Q: How does a nanobody grip a site made largely of loops, where acidic side chains and exposed backbone lie beside small hydrophobic patches? The target is a UBP-type domain-containing protein, and each chain is numbered sequentially.

Target: MKQCTHADALPHPEPEPRGETCPECLAEGTDPVQLRLCLVCGHVGCCDSSPRRHATAHHKETGHPVMRTFEPGENWRWCFVDHVLV

Starting binder: EVQLVESGGGLVKPGGSLRLSCAASGFTFSNYIMAWFRQAPGKEREFVSAIFSNGYPYYVDSVKGRFTISRDNAKNSLYLQMNSLRAEDTAVYYCAARPSSRYGSSKMKYWGQGTLVTVSS

The two are predicted to dock like this:
Amino acid sequence: MKQCTHADALPHPEPEPRGETCPECLAEGTDPVQLRLCLVCGHVGCCDSSPRRHATAHHKETGHPVMRTFEPGENWRWCFVDHVLV
Amino acid sequence: EVQLVESGGGLVKPGGSLRLSCAASGFTFSNYIMAWFRQAPGKEREFVSAIFSNGYPYYVDSVKGRFTISRDNAKNSLYLQMNSLRAEDTAVYYCAARPSSRYGSSKMKYWGQGTLVTVSS
Repeated sequence: MKQCTHADALPHPEPEPRGETCPECLAEGTDPVQLRLCLVCGHVGCCDSSPRRHATAHHKETGHPVMRTFEPGENWRWCFVDHVLV
Repeated sequence: EVQLVESGGGLVKPGGSLRLSCAASGFTFSNYIMAWFRQAPGKEREFVSAIFSNGYPYYVDSVKGRFTISRDNAKNSLYLQMNSLRAEDTAVYYCAARPSSRYGSSKMKYWGQGTLVTVSS
């Protein structure tokens, strides 16, 4: 079973969201399908089912490894580096 | 009736500063994401900066470190402090607003008439 240690290095408490929605979508005029919260810095980005995939782009630009769902009623975290739920 | 009225535009030399203001009325200002856009002659209107209802700002890369967006909810006003201005910042600047929400259209719902900023020697 693959073990991921990136969640062990996350800030606590979890960072505050940097706004109520994806700022890149606002800038581009595109609509997010679902939202994700970066657990390193609080960036709110649209999911990979969205046209622009800004949460994944944020990981690629910053190296920040872990995000969580920002959807009501969902409770999961994802590590971009290890490709696993954490 | 919603109104967004920009002011503060003018002619300034490169390296100079201007402060734009936008007076808003007709909606609950604190419940809106506010933004500045600009349109240079012959170009499409482009996003400059937004400020979320919680006060967190976002900027395009070309203005980061030079422009500061702010809001005063008590005065229903949006501001853009523009420093270290360059010729490429020459444009009509528009105040814009959309409701604060996670979802819904990312397009702005309300627009001002614009204020002209000219950066020239």

A: It has to cover nonpolar surface while giving buried polar groups partners to replace water. All structures and outcomes here are computed, with no experimental confirmation.

Q: The binder's CDR3 glycine 104 only grazes target Asp31. True or false: mutating it to leucine strengthens binding.

A: False; predicted binding is essentially unchanged. Leucine finds no lasting contact, so the starting design stays.

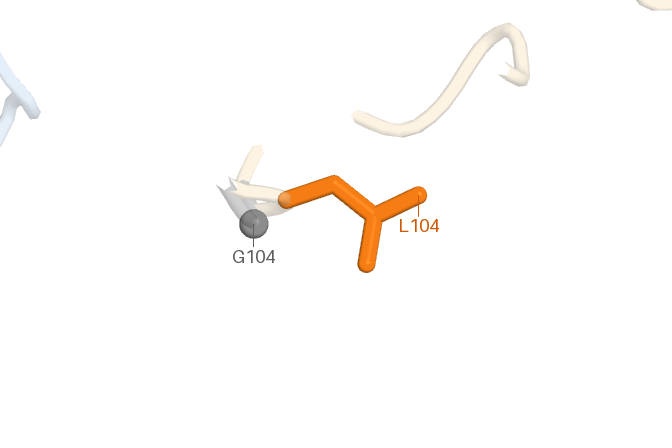
Glycine 104 to leucine, with the old side chain gray and the new orange; target residues, blue in close-ups, are too distant to appear. These views use one predicted model apiece and draw its polar contacts as dashes; the text counts only contacts that most of the models share.

Q: Characterise the effect of serine 53 to aspartate, tyrosine 56 to arginine, serine 100 to tyrosine and tyrosine 103 to lysine. Both serines hydrogen-bond to target Glu20; Tyr56 meets target Arg18, and Tyr103 target Leu35 and Glu71.

A: Very unfavourable: predicted binding suffers badly, with no reliable pose. Placing like charges beside Glu20 and Arg18 may contribute.

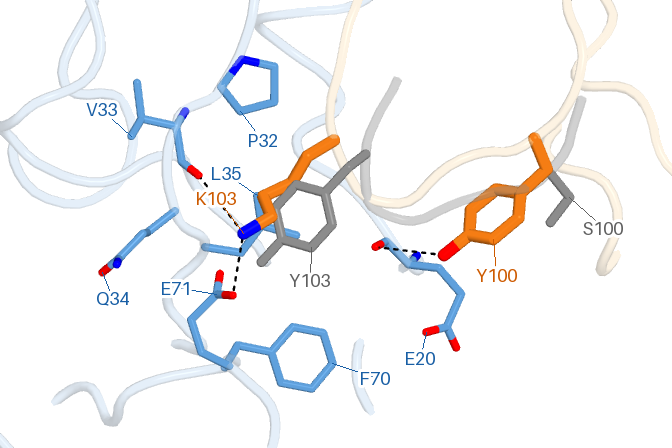
Tyrosine 103 to lysine and serine 100 to tyrosine, near target Glu20, Leu35 and Glu71.

Q: Take phenylalanine 52 to leucine, asparagine 54 to serine, arginine 102 to glycine and serine 106 to glutamate. On the target, Phe52 covers Gly19 to Thr21, Pro23 and Leu26; Asn54 skims Pro17 to Glu20; Arg102 holds Thr21, Leu35 and Phe70; Ser106 meets Leu26 and Gly29 to Asp31. Does binding rise?

A: It doesn't; predicted binding falls sharply, and placement becomes uncertain. Several well-connected residues change together, so none takes the blame alone.

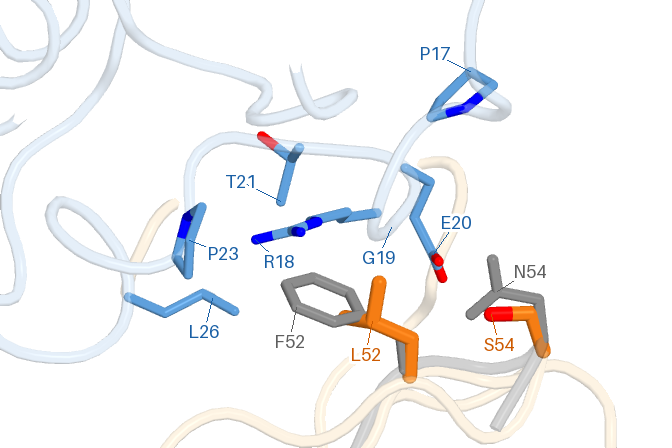
Phenylalanine 52 to leucine and asparagine 54 to serine, overlaid on the earlier pose near target Glu20 and Pro23.

Q: What follows from asparagine 31 to aspartate, glycine 104 to serine, serine 106 to glycine and methionine 108 to phenylalanine? Of these, only Ser106 has firm contacts, including target Thr30 and Asp31.

A: Nothing, by prediction. Gly106 keeps the backbone bond to Asp31, Phe108 rests against target Leu26, and binder Arg102 pairs with target Glu71. Gains may offset losses.

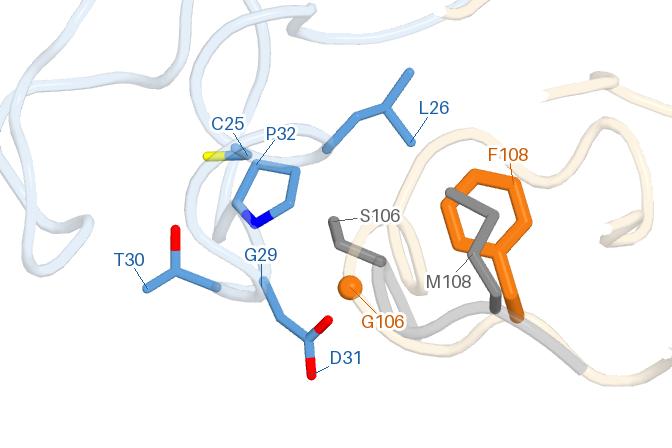
Serine 106 to glycine and methionine 108 to phenylalanine, near target Leu26 and Asp31.

Q: True or false: asparagine 31 to serine, serine 101 to arginine, lysine 107 to arginine and methionine 108 to phenylalanine strengthen binding. The originals at most brush the target.

A: False; modelled binding is about the same, probably because the replacements also remain peripheral.

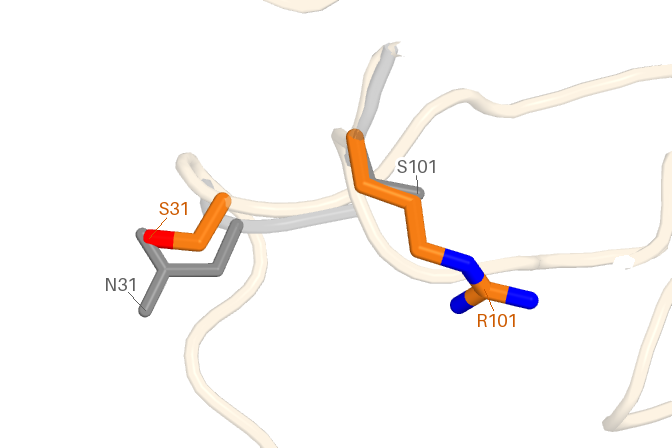
Serine 101 to arginine and asparagine 31 to serine, with no target residue close enough to draw.

Q: Characterise proline 99 to aspartate, tyrosine 103 to arginine, glycine 104 to threonine and methionine 108 to phenylalanine. Only Tyr103 is firmly engaged, with target Leu35 and Glu71.

A: Favourable: predicted binding improves, making this candidate the best design so far. Arg103 keeps the Leu35 contact, forms a salt bridge with Glu71 and bonds through its backbone to target Thr21. Phe108 lies against target Leu26. These gains plausibly outweigh contacts lost by binder Ile33 and Ser100, though no mutation is isolated.

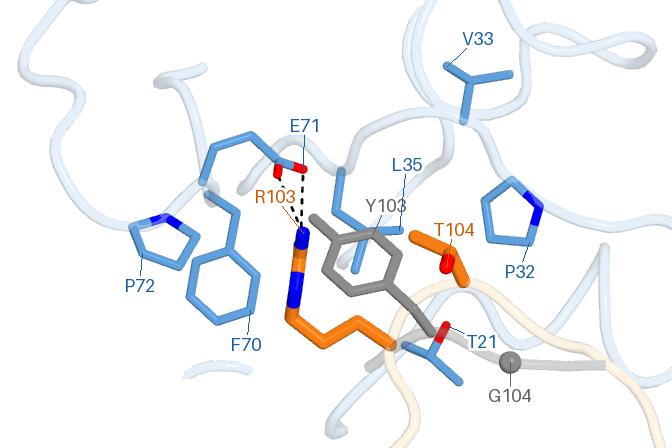
Tyrosine 103 to arginine and glycine 104 to threonine, near target Thr21, Leu35 and Glu71.

Q: From there, say whether arginine 98 to glycine with arginine 103 to lysine raises binding. Arg98 leans on target Leu26, and Arg103 on target Thr21, Leu35 and Glu71.

A: It doesn't; it lowers predicted binding. Gly98 loses Leu26, while Lys103 keeps the salt bridge but trades Thr21 and Leu35 for target Val33. Either change could be responsible.

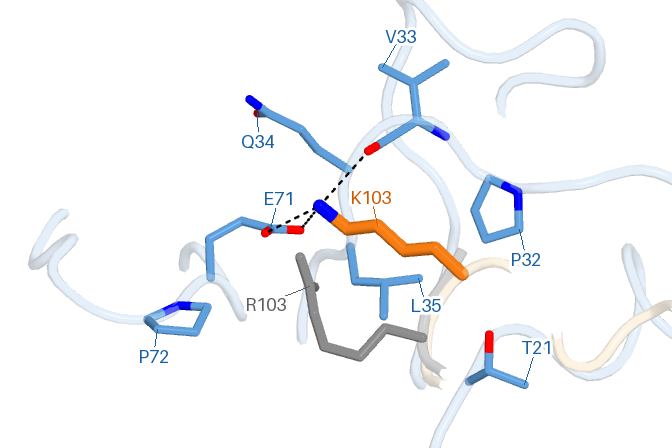
Arginine 103 to lysine, near target Val33, Leu35 and Glu71.

Q: Give a verdict on phenylalanine 52 to leucine, asparagine 54 to glutamine, threonine 104 to serine and serine 106 to glutamine. On the target, Phe52 covers the Pro23 patch, Asn54 bonds to Pro17's backbone, Thr104 skims Asp31 to Val33, and Ser106 bonds along Gly29 to Asp31.

A: Decline, predicted to be steep. No dependable pose emerges; leucine may be a poor substitute for the broad ring, but it is not the only change.

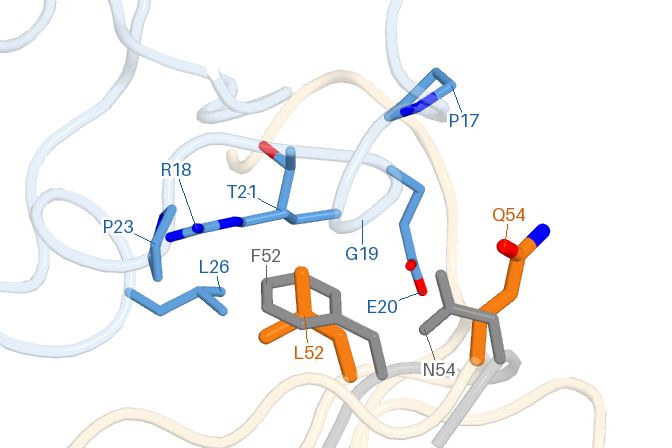
Phenylalanine 52 to leucine and asparagine 54 to glutamine, near target Pro17, Pro23 and Leu26.

Q: True or false: aspartate 99 to glutamate, serine 100 to aspartate, arginine 103 to tyrosine and lysine 109 to glutamate strengthen binding. Ser100 touches target Glu20 and Arg103 pairs with target Glu71; the others lack stable contacts.

A: False; computed binding weakens. Tyr103 merely grazes target Pro72, and binder Ser53 loses its bonds to Glu20, although binder Arg102 gains a salt bridge there. Extra negative charge probably suits this acidic site poorly.

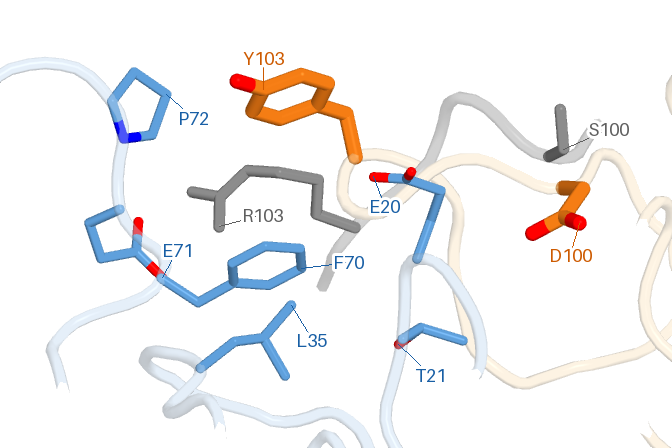
Arginine 103 to tyrosine and serine 100 to aspartate, near target Glu20, Glu71 and Pro72.

Q: Characterise asparagine 54 to serine, tyrosine 58 to isoleucine, serine 106 to phenylalanine and phenylalanine 108 to valine. Their target partners include, respectively, Pro17, Pro23 and Glu24, Gly29 to Asp31, and Leu26.

A: Strongly unfavourable: predicted binding suffers and the pose shifts. Phe106 touches Leu26 but lacks serine's hydrogen bonds, Val108 loses contact, and Ile58 leaves Glu24. These losses probably compound.

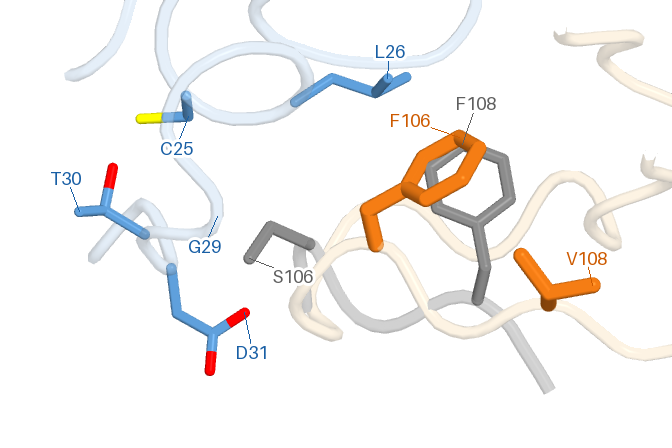
Serine 106 to phenylalanine and phenylalanine 108 to valine, near target Leu26 and Asp31.

Q: Do isoleucine 33 to glutamate, asparagine 54 to aspartate, tyrosine 56 to phenylalanine and serine 106 to glycine raise binding? Ile33 brushes target Glu20; the others hydrogen-bond to target Pro17, Arg18 and Asp31, respectively.

A: They don't; predicted binding drops greatly, without a trustworthy pose. Likely causes are new acids near Glu20 and the removal of hydrogen-bonding hydroxyls.

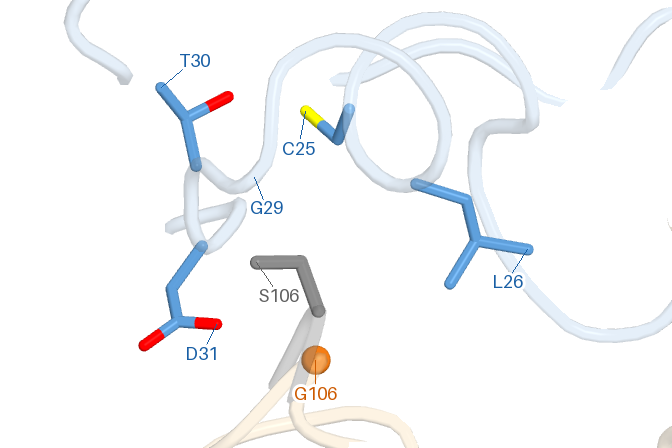
Serine 106 to glycine, near target Gly29, Thr30 and Asp31.

Q: Arg98 rests on target Leu26. Describe the consequence of arginine 98 to lysine.

A: Improvement, as modelled, and it is carried forward. Lys98 still contacts Leu26, and binder Ile33 regains it. The slimmer side chain may let neighbours settle, though the contacts explain little.

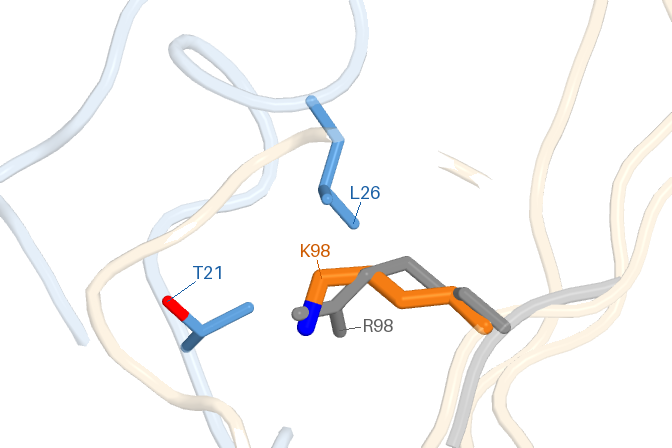
Arginine 98 to lysine, near target Thr21 and Leu26.

Q: Arg103 now engages target Thr21, Leu35, Phe70 and Glu71. True or false: arginine 103 to alanine strengthens binding.

A: False; predicted binding gets weaker. Only the backbone bond to Thr21 survives, suggesting that arginine's side-chain contacts matter.

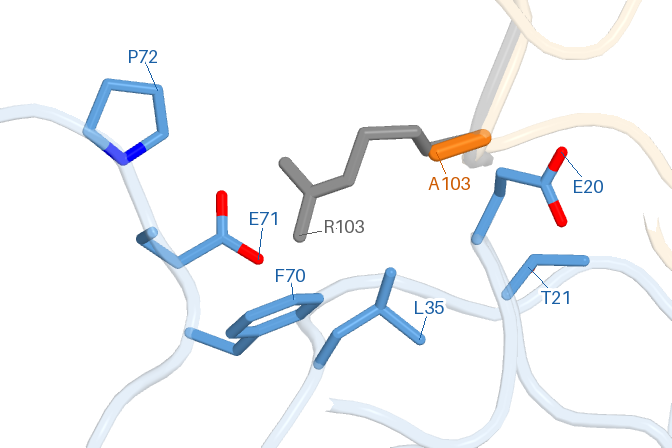
Arginine 103 to alanine, near target Thr21, Leu35, Phe70 and Glu71.

Q: Characterise phenylalanine 52 to arginine. This CDR2 ring spans target Gly19 to Thr21, Pro23 and Leu26.

A: Highly unfavourable: modelled binding suffers severely, with no convincing placement. A flexible, charged chain presumably cannot replace a flat ring on this patch.

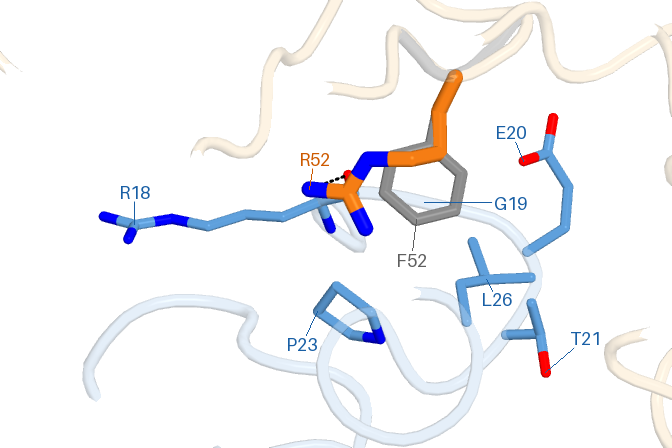
Phenylalanine 52 to arginine, near target Glu20, Pro23 and Leu26.

Q: Say whether asparagine 54 to methionine with serine 106 to tyrosine raises binding. Asn54 bonds to the target backbone at Pro17 and Arg18, and Ser106 at Cys25 and Thr30.

A: It does in the prediction, giving a new best design so far. Met54 lies on target Gly19 and Glu20. Tyr106 covers target Leu26 and Gly29 to Asp31, keeping a backbone bond to Asp31. Broader packing seems to repay the lost hydrogen bonds, though either mutation could dominate.

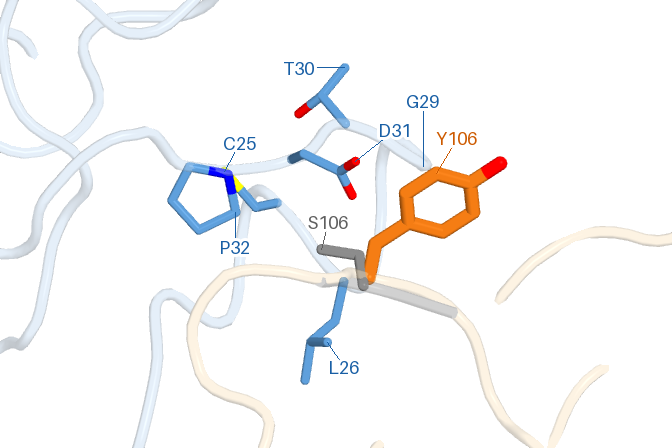
Serine 106 to tyrosine, near target Leu26, Gly29, Thr30 and Asp31.

Q: Give a verdict on phenylalanine 52 to arginine, serine 100 to asparagine, threonine 104 to tyrosine and serine 105 to asparagine. On the target, Phe52 covers the Pro23 patch, Ser100 touches Glu20, and the others skim Asp31 and Pro32.

A: Decline, a large predicted one, leaving the pose unresolved. Arginine at 52 does similar damage alone, so it may suffice here.

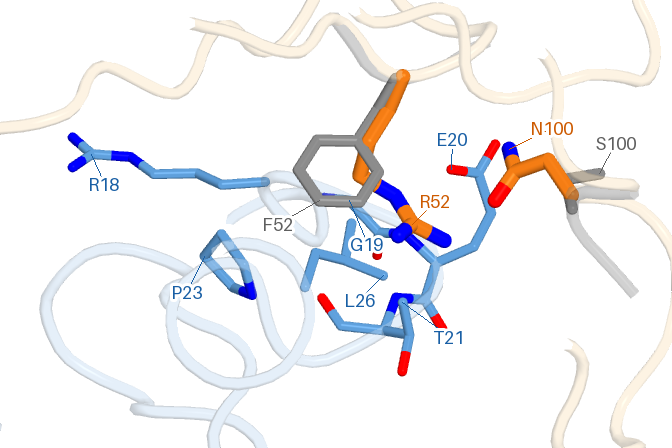
Phenylalanine 52 to arginine and serine 100 to asparagine, overlaid on the earlier pose near target Glu20 and Pro23.

Q: True or false: arginine 103 to isoleucine with serine 105 to tyrosine strengthens binding. Arg103 holds target Leu35 and Glu71, while Ser105 grazes target Leu26, Asp31 and Pro32.

A: False; predicted binding gets far weaker. Ile103 makes no lasting contact, Tyr105 only brushes Asp31, and binder Tyr106 leaves Leu26. Binder Arg102 takes over the Glu71 salt bridge, apparently without making up the loss.

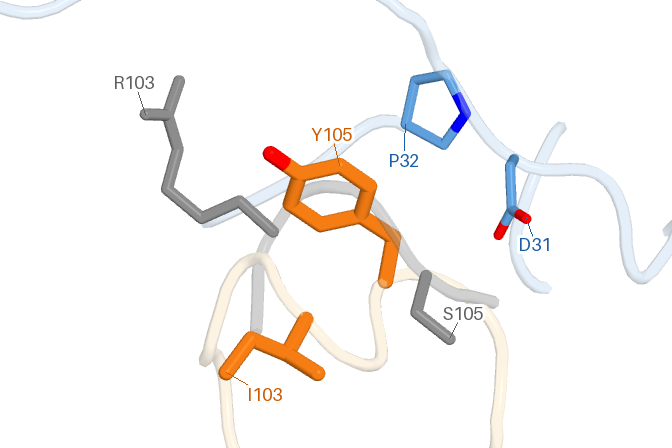
Arginine 103 to isoleucine and serine 105 to tyrosine, with the old binder overlaid on the new pose near target Asp31 and Pro32.

Q: Which candidate is best overall?

A: The one carrying Met54, Lys98, Asp99, Arg103, Thr104, Tyr106 and Phe108. It is predicted to bind far better than the start, with a confidently modelled interface.

Final binder: EVQLVESGGGLVKPGGSLRLSCAASGFTFSNYIMAWFRQAPGKEREFVSAIFSMGYPYYVDSVKGRFTISRDNAKNSLYLQMNSLRAEDTAVYYCAAKDSSRRTSYKFKYWGQGTLVTVSS

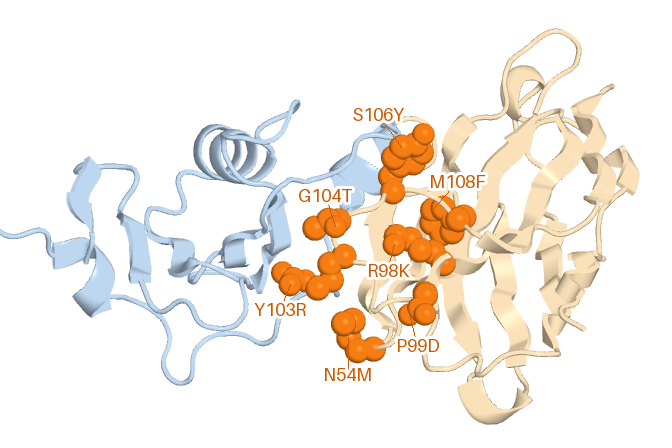
The final complex, with the target pale blue, the binder pale orange and mutated side chains as orange spheres.

Q: What does this target want from a binder?

A: The predictions favour phenylalanine at binder position 52, over target Pro23 and Leu26, and arginine at 103, reaching across target Leu35 to Glu71. Single mutations support both, as well as lysine over arginine at 98. Methionine at 54 and tyrosine at 106 are favoured as a pair that packs against the target's loops. Binder Phe108 adds cover on Leu26, while binder Ser53 and Tyr56 hydrogen-bond to target Glu20 and Arg18, though their separate contributions are unknown.

The predictions disfavour losing the ring at 52 or the arginine at 103 and, less certainly, adding acids near target Glu20. Extra bulk that reaches nothing, like leucine at 104, brings no expected gain.